# Nanobody variants against a Streptomyces TetR family regulator

Target, a TetR family transcriptional regulator from Streptomyces (possibly one domain of it): MIHPDPRLEQVARERRLIGEAAARLLAGTPQRSEGKLTVASLAIESGVPRHRLYEHHAESLSQFKASAGGGPLTPNQQALQQRLEDAQARVASLEADNKLLQRRISSLSAIIAELSHEAHGENVVVLPRRRRSPTNNVP

Starting nanobody, numbered sequentially from its first residue: EVQLVESGGGLVQAGGSLRLSCVASGITISGYRIAWYRQPPGNERDWVATIYRGQTTYADSVKGRFTVSRDNAKNTLYLQMNSLEPEDTATYYCWDIDRKIWGQGTLVTVSS

This is the structural model for those sequences.
Amino acid sequence: MIHPDPRLEQVARERRLIGEAAARLLAGTPQRSEGKLTVASLAIESGVPRHRLYEHHAESLSQFKASAGGGPLTPNQQALQQRLEDAQARVASLEADNKLLQRRISSLSAIIAELSHEAHGENVVVLPRRRRSPTNNVP
Amino acid sequence: EVQLVESGGGLVQAGGSLRLSCVASGITISGYRIAWYRQPPGNERDWVATIYRGQTTYADSVKGRFTVSRDNAKNTLYLQMNSLEPEDTATYYCWDIDRKIWGQGTLVTVSS
């Protein structure tokens, strides 16, 4: 029987803790630290000592530092960031519209199918049924 | 004086959309972590979303429906809320995480 290398398991566990801690710090929802965007806070928040961050998690640390950034952006960087944010918002809005229209089509298809059954279906094309999210009964 | 002022709340039908604004005065919001929170009636404030330098994160309950954006020239943060449901009924606040400044809130009511 081959046992997992304890050192590899520790590094894998630490990487997950670091990722979760970095996400909490960036979101402003810390659980253990004061919530500053610093390596010290990352160590406290993740529970991984700072020296291990530098020695075994250089990639995670580099990613956190990039996401945490530093100082104000230049005007060009701000303009590019604004354009990215605007594009992302437009994509999200269009995706939401698409989902809404699909729900409306499903709802109308269900109505058409019901009417087709009552009229014996001869003049109405049956369309895909409306999909409804389940709601738990209150009792 | 330093304030965050939310606006854009109101009554909306389920399935509808609403866009909230948070205008900052006395401070700039560029380069700081700014969040949206909401307080449903009779409950505590819940985190909704955060924006920091173009990076956005969302609570699971709003992912795919809500979008945060920022207009640095207007010093304004936006929350676009789509596919609204009655459970989204709450007072929505903006929060400057780094400087610990709350807005006054704007009420959103989603009717069936």

Nothing here was measured in a laboratory: the structures and the effects on binding are all computational predictions.

## Thr50Leu/Arg53Phe

For the Thr50Leu/Arg53Phe variant, predicted affinity for the target fell far below that of the starting design, which stayed the best design so far. Both residues sit in CDR2. The Thr50 side chain had hydrogen-bonded to the backbone of the target's Ala27 and rested against that residue. Arg53 had lain over the target's Gly69 and Leu73, with a side-chain hydrogen bond to the backbone of Gly71. The variant's complex could not be modelled with confidence, so its new contacts are unknown. Neither Leu nor Phe has a side chain that can hydrogen-bond, so the loss of both polar links may explain the drop, though the pair cannot be separated.

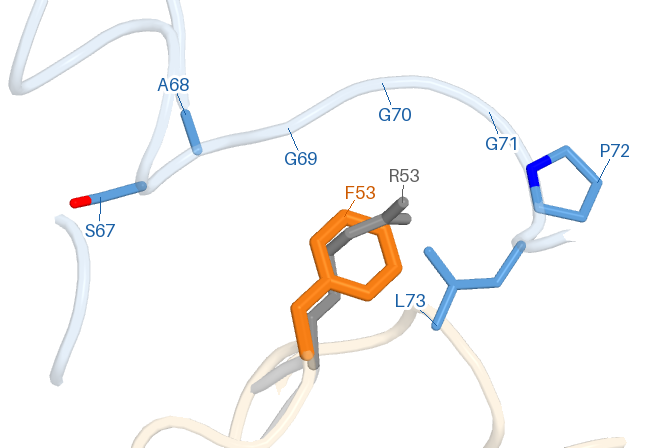
Close-up of Arg53Phe, with the old side chain in gray, the new one in orange and target residues, including Gly69, Gly71 and Leu73, in blue. Throughout, dashed lines are the polar contacts of just the one model drawn; the text counts only contacts that most of the models share.

## Ile97Phe

The Ile97Phe change seemed to hurt, with predicted affinity plainly lower than in the best design so far, which was kept. Residue 97 is in CDR3, where Ile97 touched the target's Gly28. No dependable placement was found for Phe97. Phe is larger than Ile, and the extra bulk may not have been accommodated in this version of the binder, but that is only an inference.

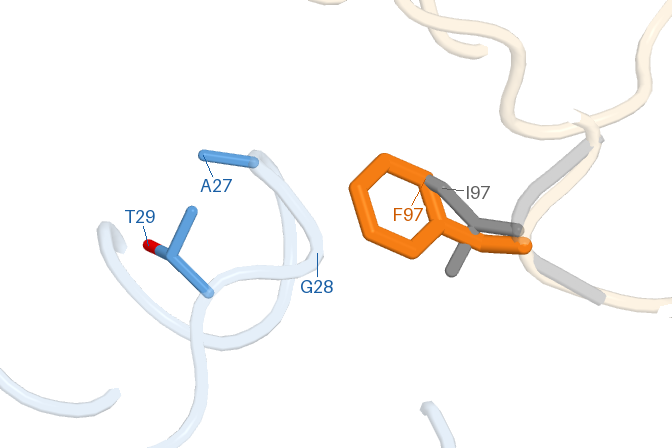
Close-up of Ile97Phe laid onto the earlier design's pose, with the target's Ala27, Gly28 and Thr29.

## Arg33Pro

It seems that Arg33Pro, when placed in the best design so far, was strongly unfavorable to binding, as far as the prediction goes. The starting design was kept. Arg33, in CDR1, had used its side chain to hydrogen-bond to the backbone of the target's Leu25 and Gly35, while also lying against Leu26 and Leu37. Pro has a small side chain with no hydrogen-bonding group, so it could not replace those links. That loss probably contributed, although the variant's own pose was too uncertain to read.

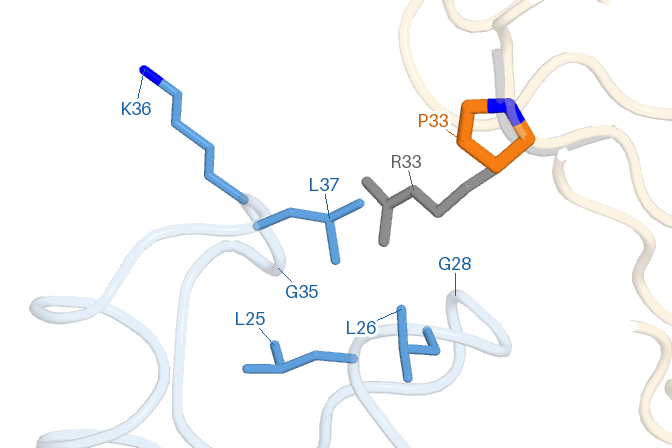
Close-up of Arg33Pro laid onto the earlier design's pose, with target residues including Leu25, Leu26, Gly35 and Leu37.

## Arg53Leu/Gly54Ser

The predicted affinity of the Arg53Leu/Gly54Ser variant probably sank far below that of the best design so far, and neither change was carried forward. In CDR2, Arg53 had combined contact with the target's Gly69 and Leu73 with a side-chain hydrogen bond to the backbone of Gly71. Next to it, the backbone of Gly54 had hydrogen-bonded to the target's Glu85. The model gave no reliable view of the new contacts. Leu cannot make the hydrogen bond that Arg53 made, which is one likely cause, but the part played by Ser54 remains unresolved.

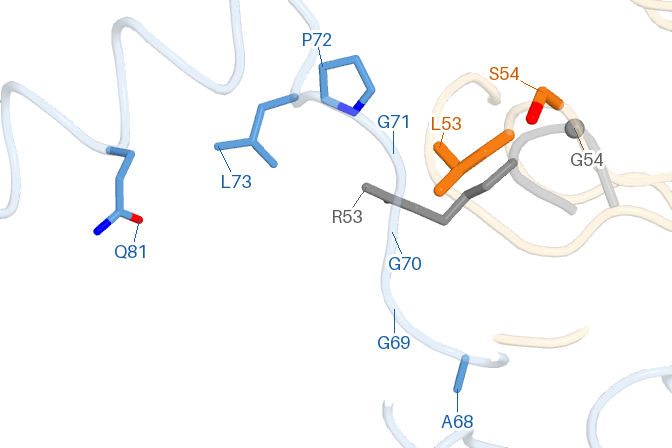
Close-up of Arg53Leu and Gly54Ser, with target residues including Gly69, Gly71 and Leu73.

## Ser30Ile/Gln55Leu

Should the binder carry Ser30Ile/Gln55Leu, its affinity for the target would be expected to rise plainly. This variant became the best design so far, and both changes were carried forward. In CDR1, Ser30 had made only slight contact with the target's Gln78, whereas Ile30 lay along Gln78, Gln81 and Gln82. In CDR2, Gln55 gave up a side-chain hydrogen bond to the backbone of Ser67, and Leu55 instead met the target's Leu26. Tyr32 also gained contact with Pro72, while Arg53 lost its contact with Gly69. The added nonpolar contact may have outweighed the lost hydrogen bond, but the two changes were not tested apart.

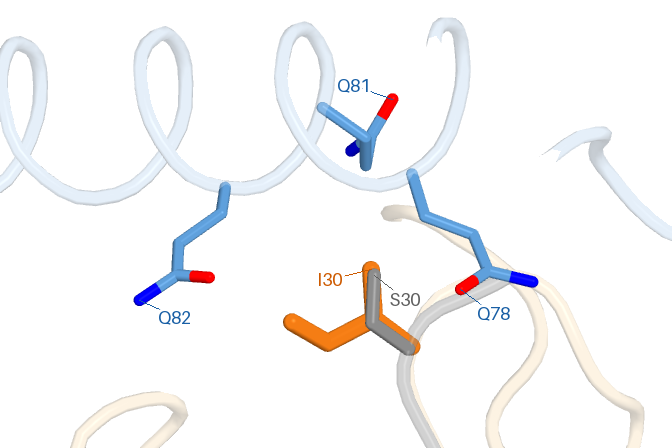
Close-up of Ser30Ile, with the old binder laid onto the new pose and the target's Gln78, Gln81 and Gln82.

## Thr28Gln/Asp98Pro

For the Thr28Gln/Asp98Pro variant, predicted affinity for the target fell plainly relative to the best design so far, and the changes were dropped. Thr28, in CDR1, had only grazed the target's Gln78, and Asp98, in CDR3, had no lasting contact with the target. With so little contact to lose, and no trustworthy pose for the variant, the interface does not explain the result. Pro restricts the backbone, so a disturbed CDR3 is possible, but the two changes cannot be told apart.

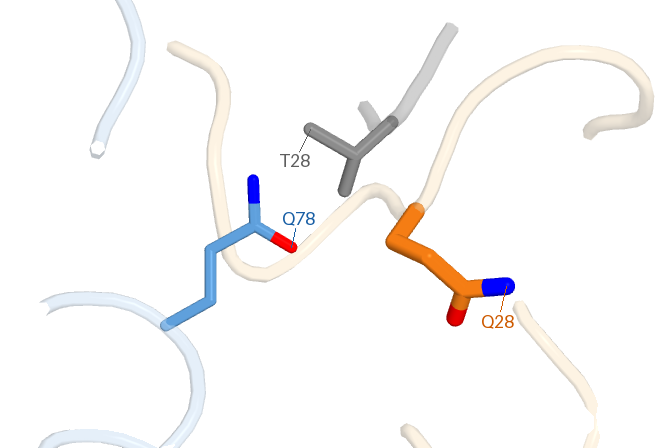
Close-up of Thr28Gln, with the target's Gln78.

## Tyr32Leu/Arg33His

The Tyr32Leu/Arg33His change seemed to hurt badly in the prediction, and the best design so far was unchanged. Both residues are in CDR1. Tyr32 had rested its ring on the target's Pro72, while the Arg33 side chain had hydrogen-bonded to the backbone of Leu25 and Gly35 and touched Leu37. The variant's interface could not be resolved. His is shorter than Arg and may not have reached the same partners, but the loss of the Tyr32 ring could have mattered too.

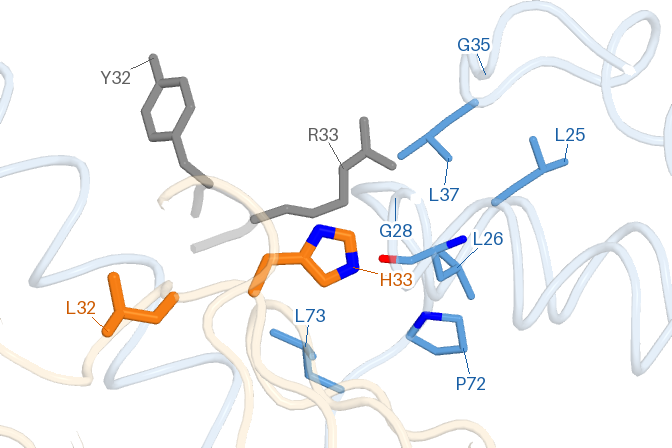
Close-up of Tyr32Leu and Arg33His, with target residues including Leu25, Gly35, Leu37 and Pro72.

## Ile97Phe, with Ile30 and Leu55 in place

It seems that Ile97Phe, when placed in the best design so far, was favorable to binding, with a plain predicted gain. Phe97 was carried forward alongside Ile30 and Leu55. Where Ile97 had touched only the target's Gly28, Phe97 reached Gly28, Pro30 and Gly35. Tyr32 gained a hydrogen bond to Gln78, while Ile30 lost its contact with that residue. The larger aromatic side chain probably covered more of the loop surface. The same change had been predicted to weaken the starting design, so its value appears to depend on the rest of the interface.

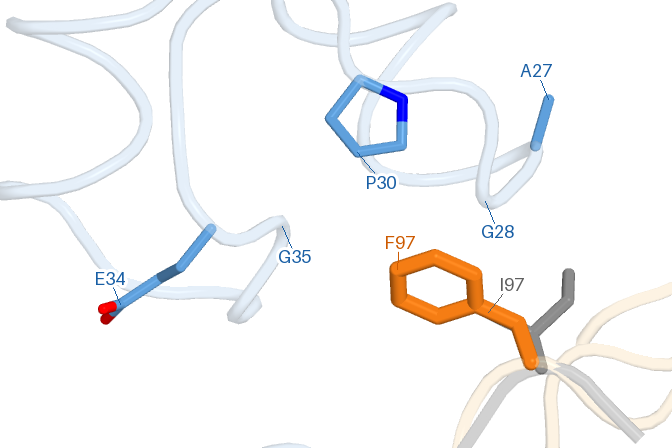
Close-up of Ile97Phe, with target residues including Gly28, Pro30 and Gly35.

## Leu55Asn/Phe97Tyr

The predicted affinity of the Leu55Asn/Phe97Tyr variant probably sank far below that of the best design so far, so Leu55 and Phe97 stayed. Leu55, in CDR2, had lain against the target's Leu26. Phe97, in CDR3, had covered Gly28, Pro30 and Gly35. No firm contacts could be assigned to the new residues. Both changes add polarity where the old side chains made nonpolar contact, which may be the problem, but the pair does not show which one cost more.

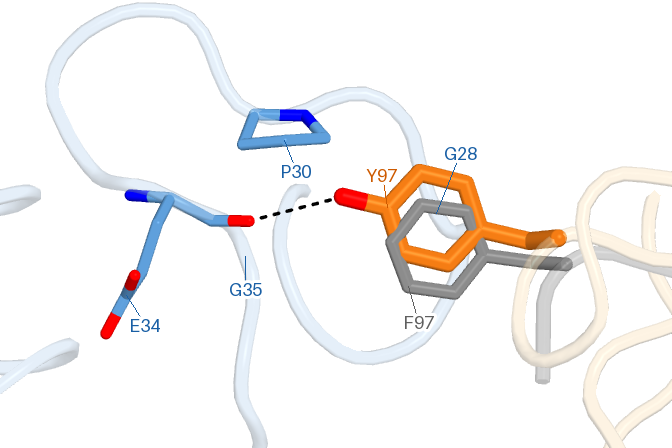
Close-up of Phe97Tyr, with the target's Gly28, Pro30, Glu34 and Gly35.

## Thr50Arg/Tyr52Phe

Should the binder carry Thr50Arg/Tyr52Phe, its affinity for the target would be expected to fall greatly. The best design so far was kept. In CDR2, Thr50 had both touched the target's Ala27 and hydrogen-bonded to its backbone through the side chain. Tyr52 had lain against Leu26, Leu37 and Ala68, with its side chain hydrogen-bonded to the backbone of Ala68. The new arrangement could not be modelled reliably. Phe keeps the ring but lacks Tyr's hydroxyl, and Arg is much larger than Thr. Either difference could have contributed.

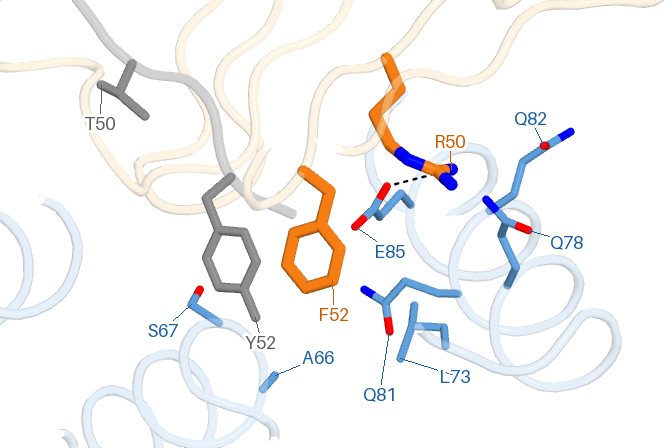
Close-up of Thr50Arg and Tyr52Phe, with target residues including Ser67, Gln78, Gln82 and Glu85.

## Arg33Leu

For the Arg33Leu variant, predicted affinity for the target fell plainly relative to the best design so far, and Arg33 was retained. This time the modelled binder settled in a different place. Arg33 had hydrogen-bonded through its side chain to the backbone of the target's Leu25 and Gly35 and rested on Leu26 and Leu37, whereas Leu33 met the target's Arg104 and Leu108. Leu cannot make Arg's hydrogen bonds, and losing them may have loosened the binder's hold on the original site.

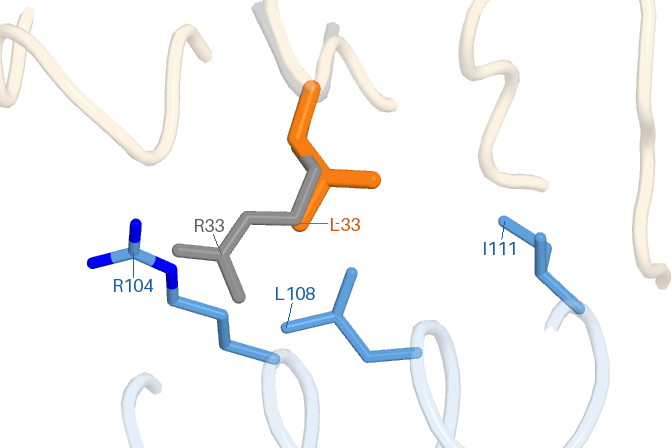
Close-up of Arg33Leu, with the old binder laid onto the new pose and the target's Arg104, Leu108 and Ile111.

## Ile30Glu/Phe97Ile

The Ile30Glu/Phe97Ile change seemed to hurt severely in the prediction, and neither part was carried forward. Ile30 had lain against the target's Gln81 and Gln82, while Glu30 contacted and hydrogen-bonded to Gln78. At the other site, contact shrank from Gly28, Pro30 and Gly35 under Phe97 to Gly28 alone under Ile97. The pose shifted, and hydrogen bonds from Tyr32 to Gln78 and from Asn72 to Glu85 disappeared. Glu30's new hydrogen bond evidently did not make up for these combined losses, though the share due to each change is unclear.

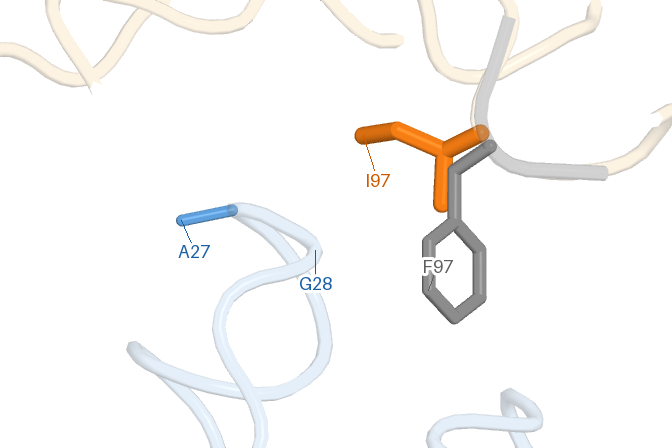
Close-up of Phe97Ile, with the old binder laid onto the new pose and the target's Ala27 and Gly28.

## Gly31Met

It seems that Gly31Met, when placed in the best design so far, was plainly unfavorable to binding in the prediction, so Gly31 stayed. Gly31, in CDR1, had made only slight contact with the target's Gly71, Pro72 and Leu73. Met31 did gain contact with Pro72, and Ile30 reached Leu73. In exchange, Tyr32 lost its hydrogen bond to Gln78, Trp47 its contact with Ala27, and Asn72 its hydrogen bond to Glu85. The larger side chain may have bought local contact at the expense of the wider fit.

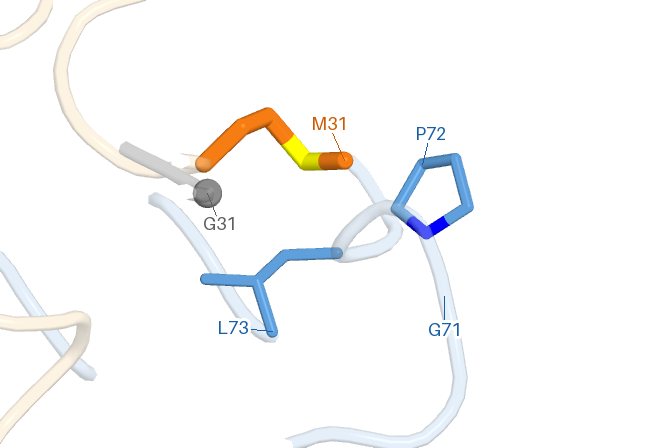
Close-up of Gly31Met, with the old binder laid onto the new pose and the target's Gly71, Pro72 and Leu73.

## Tyr52Glu

The predicted affinity of the Tyr52Glu variant probably sank far below that of the best design so far, which kept Tyr52. This CDR2 side chain had lain against the target's Leu26, Leu37 and Ala68 and hydrogen-bonded to the backbone of Ala68. Glu's contacts could not be established. It brings a negative charge and no aromatic ring to a largely nonpolar patch, a likely reason for the loss.

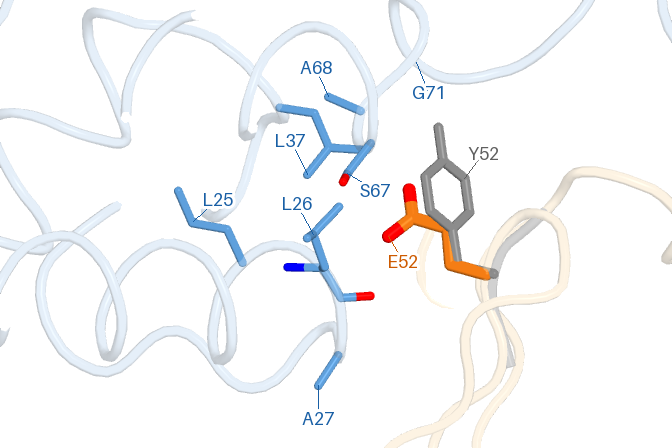
Close-up of Tyr52Glu laid onto the earlier design's pose, with target residues including Leu26, Leu37 and Ala68.

## Arg99Gly

Should the binder carry Arg99Gly, its affinity for the target would be expected to fall greatly, and the change was not kept. Arg99, in CDR3, had no lasting contact with the target, and the variant gave no pose worth interpreting. The contacts therefore leave this large effect unexplained. Gly makes a backbone more flexible, so an indirect effect on the loop is possible.

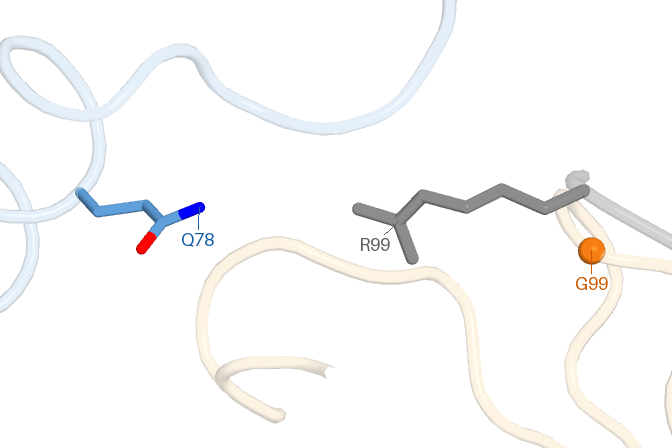
Close-up of Arg99Gly, with the target's Gln78.

## Gly31Phe

For the Gly31Phe variant, predicted affinity for the target fell far below that of the best design so far, and Gly31 was again retained. Gly31 had lightly met the target's Gly71, Pro72 and Leu73. Phe31's position was too uncertain to describe. As with Met31, a large side chain replaced one that is only a hydrogen atom, so crowding is a reasonable suspicion.

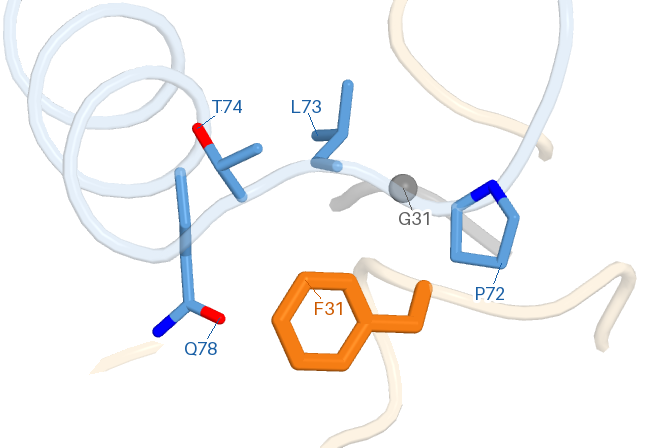
Close-up of Gly31Phe, with target residues including Pro72, Leu73 and Gln78.

## Thr57Phe

The Thr57Phe change seemed to help, with a plain predicted gain, and it was carried forward. Thr57, near the end of CDR2, had made only slight contact with the target's Ala27. Phe57 lay against Ala23, Leu26 and Ala27. A large aromatic side chain probably suits this nonpolar helical patch better than the smaller, more polar Thr.

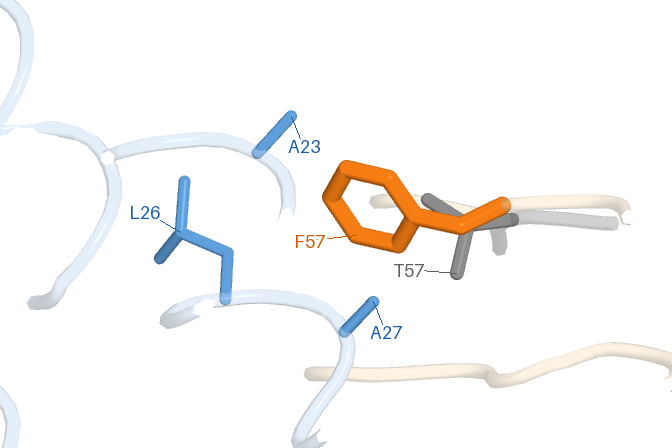
Close-up of Thr57Phe, with the target's Ala23, Leu26 and Ala27.

## The final design

The overall best design carried Ser30Ile, Gln55Leu, Ile97Phe and Thr57Phe. Its predicted affinity was far above that of the starting nanobody, and its modelled interface was held with moderate confidence.

Final nanobody: EVQLVESGGGLVQAGGSLRLSCVASGITIIGYRIAWYRQPPGNERDWVATIYRGLTFYADSVKGRFTVSRDNAKNTLYLQMNSLEPEDTATYYCWDFDRKIWGQGTLVTVSS

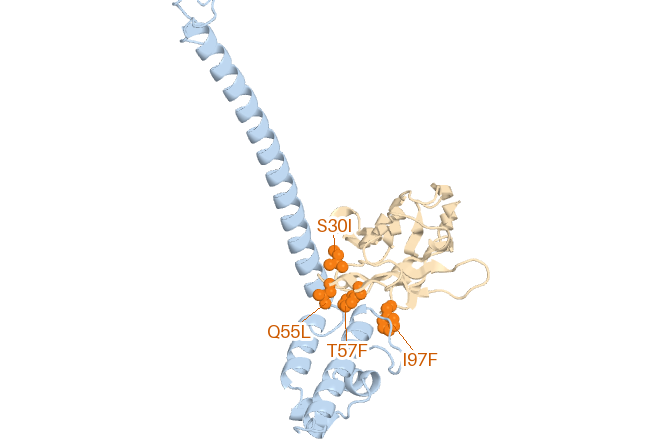
The whole final complex, with the target in pale blue, the binder in pale orange and the side chains that differ from the start as orange spheres.

## What this target wants from a binder

The predictions favor a binder that covers the target's nonpolar surface while hydrogen-bonding to its exposed backbone. Position 33 shows this most consistently. Arg there reached the backbone of the target's Leu25 and Gly35, and every variant without it was predicted to be weaker, although His33 was tried only together with Tyr32Leu. Position 52 favors Tyr, which joins a ring to a hydrogen-bonding group. Glu52 alone was strongly unfavorable, while the evidence against Phe52 is clouded by its partner, Thr50Arg.

Thr50 and Arg53 also hydrogen-bonded to the target's backbone, and keeping them is the safer course, but their replacements were tested only in pairs. At position 57, a large aromatic side chain is favored against the target's Ala23, Leu26 and Ala27. Phe97 is favored beside Gly28, Pro30 and Gly35, but only once Ile30 and Leu55 are present. Those two nonpolar residues helped as a pair, so their separate worth is unknown.

Position 31 is best left as Gly, since both larger side chains tried there were unfavorable. Arg99 also deserves to be kept, even though its contacts do not show why. The main things to avoid are a negative charge at position 52, the loss of Arg33, and bulk at position 31. A new local contact is not enough if it costs the rest of the interface.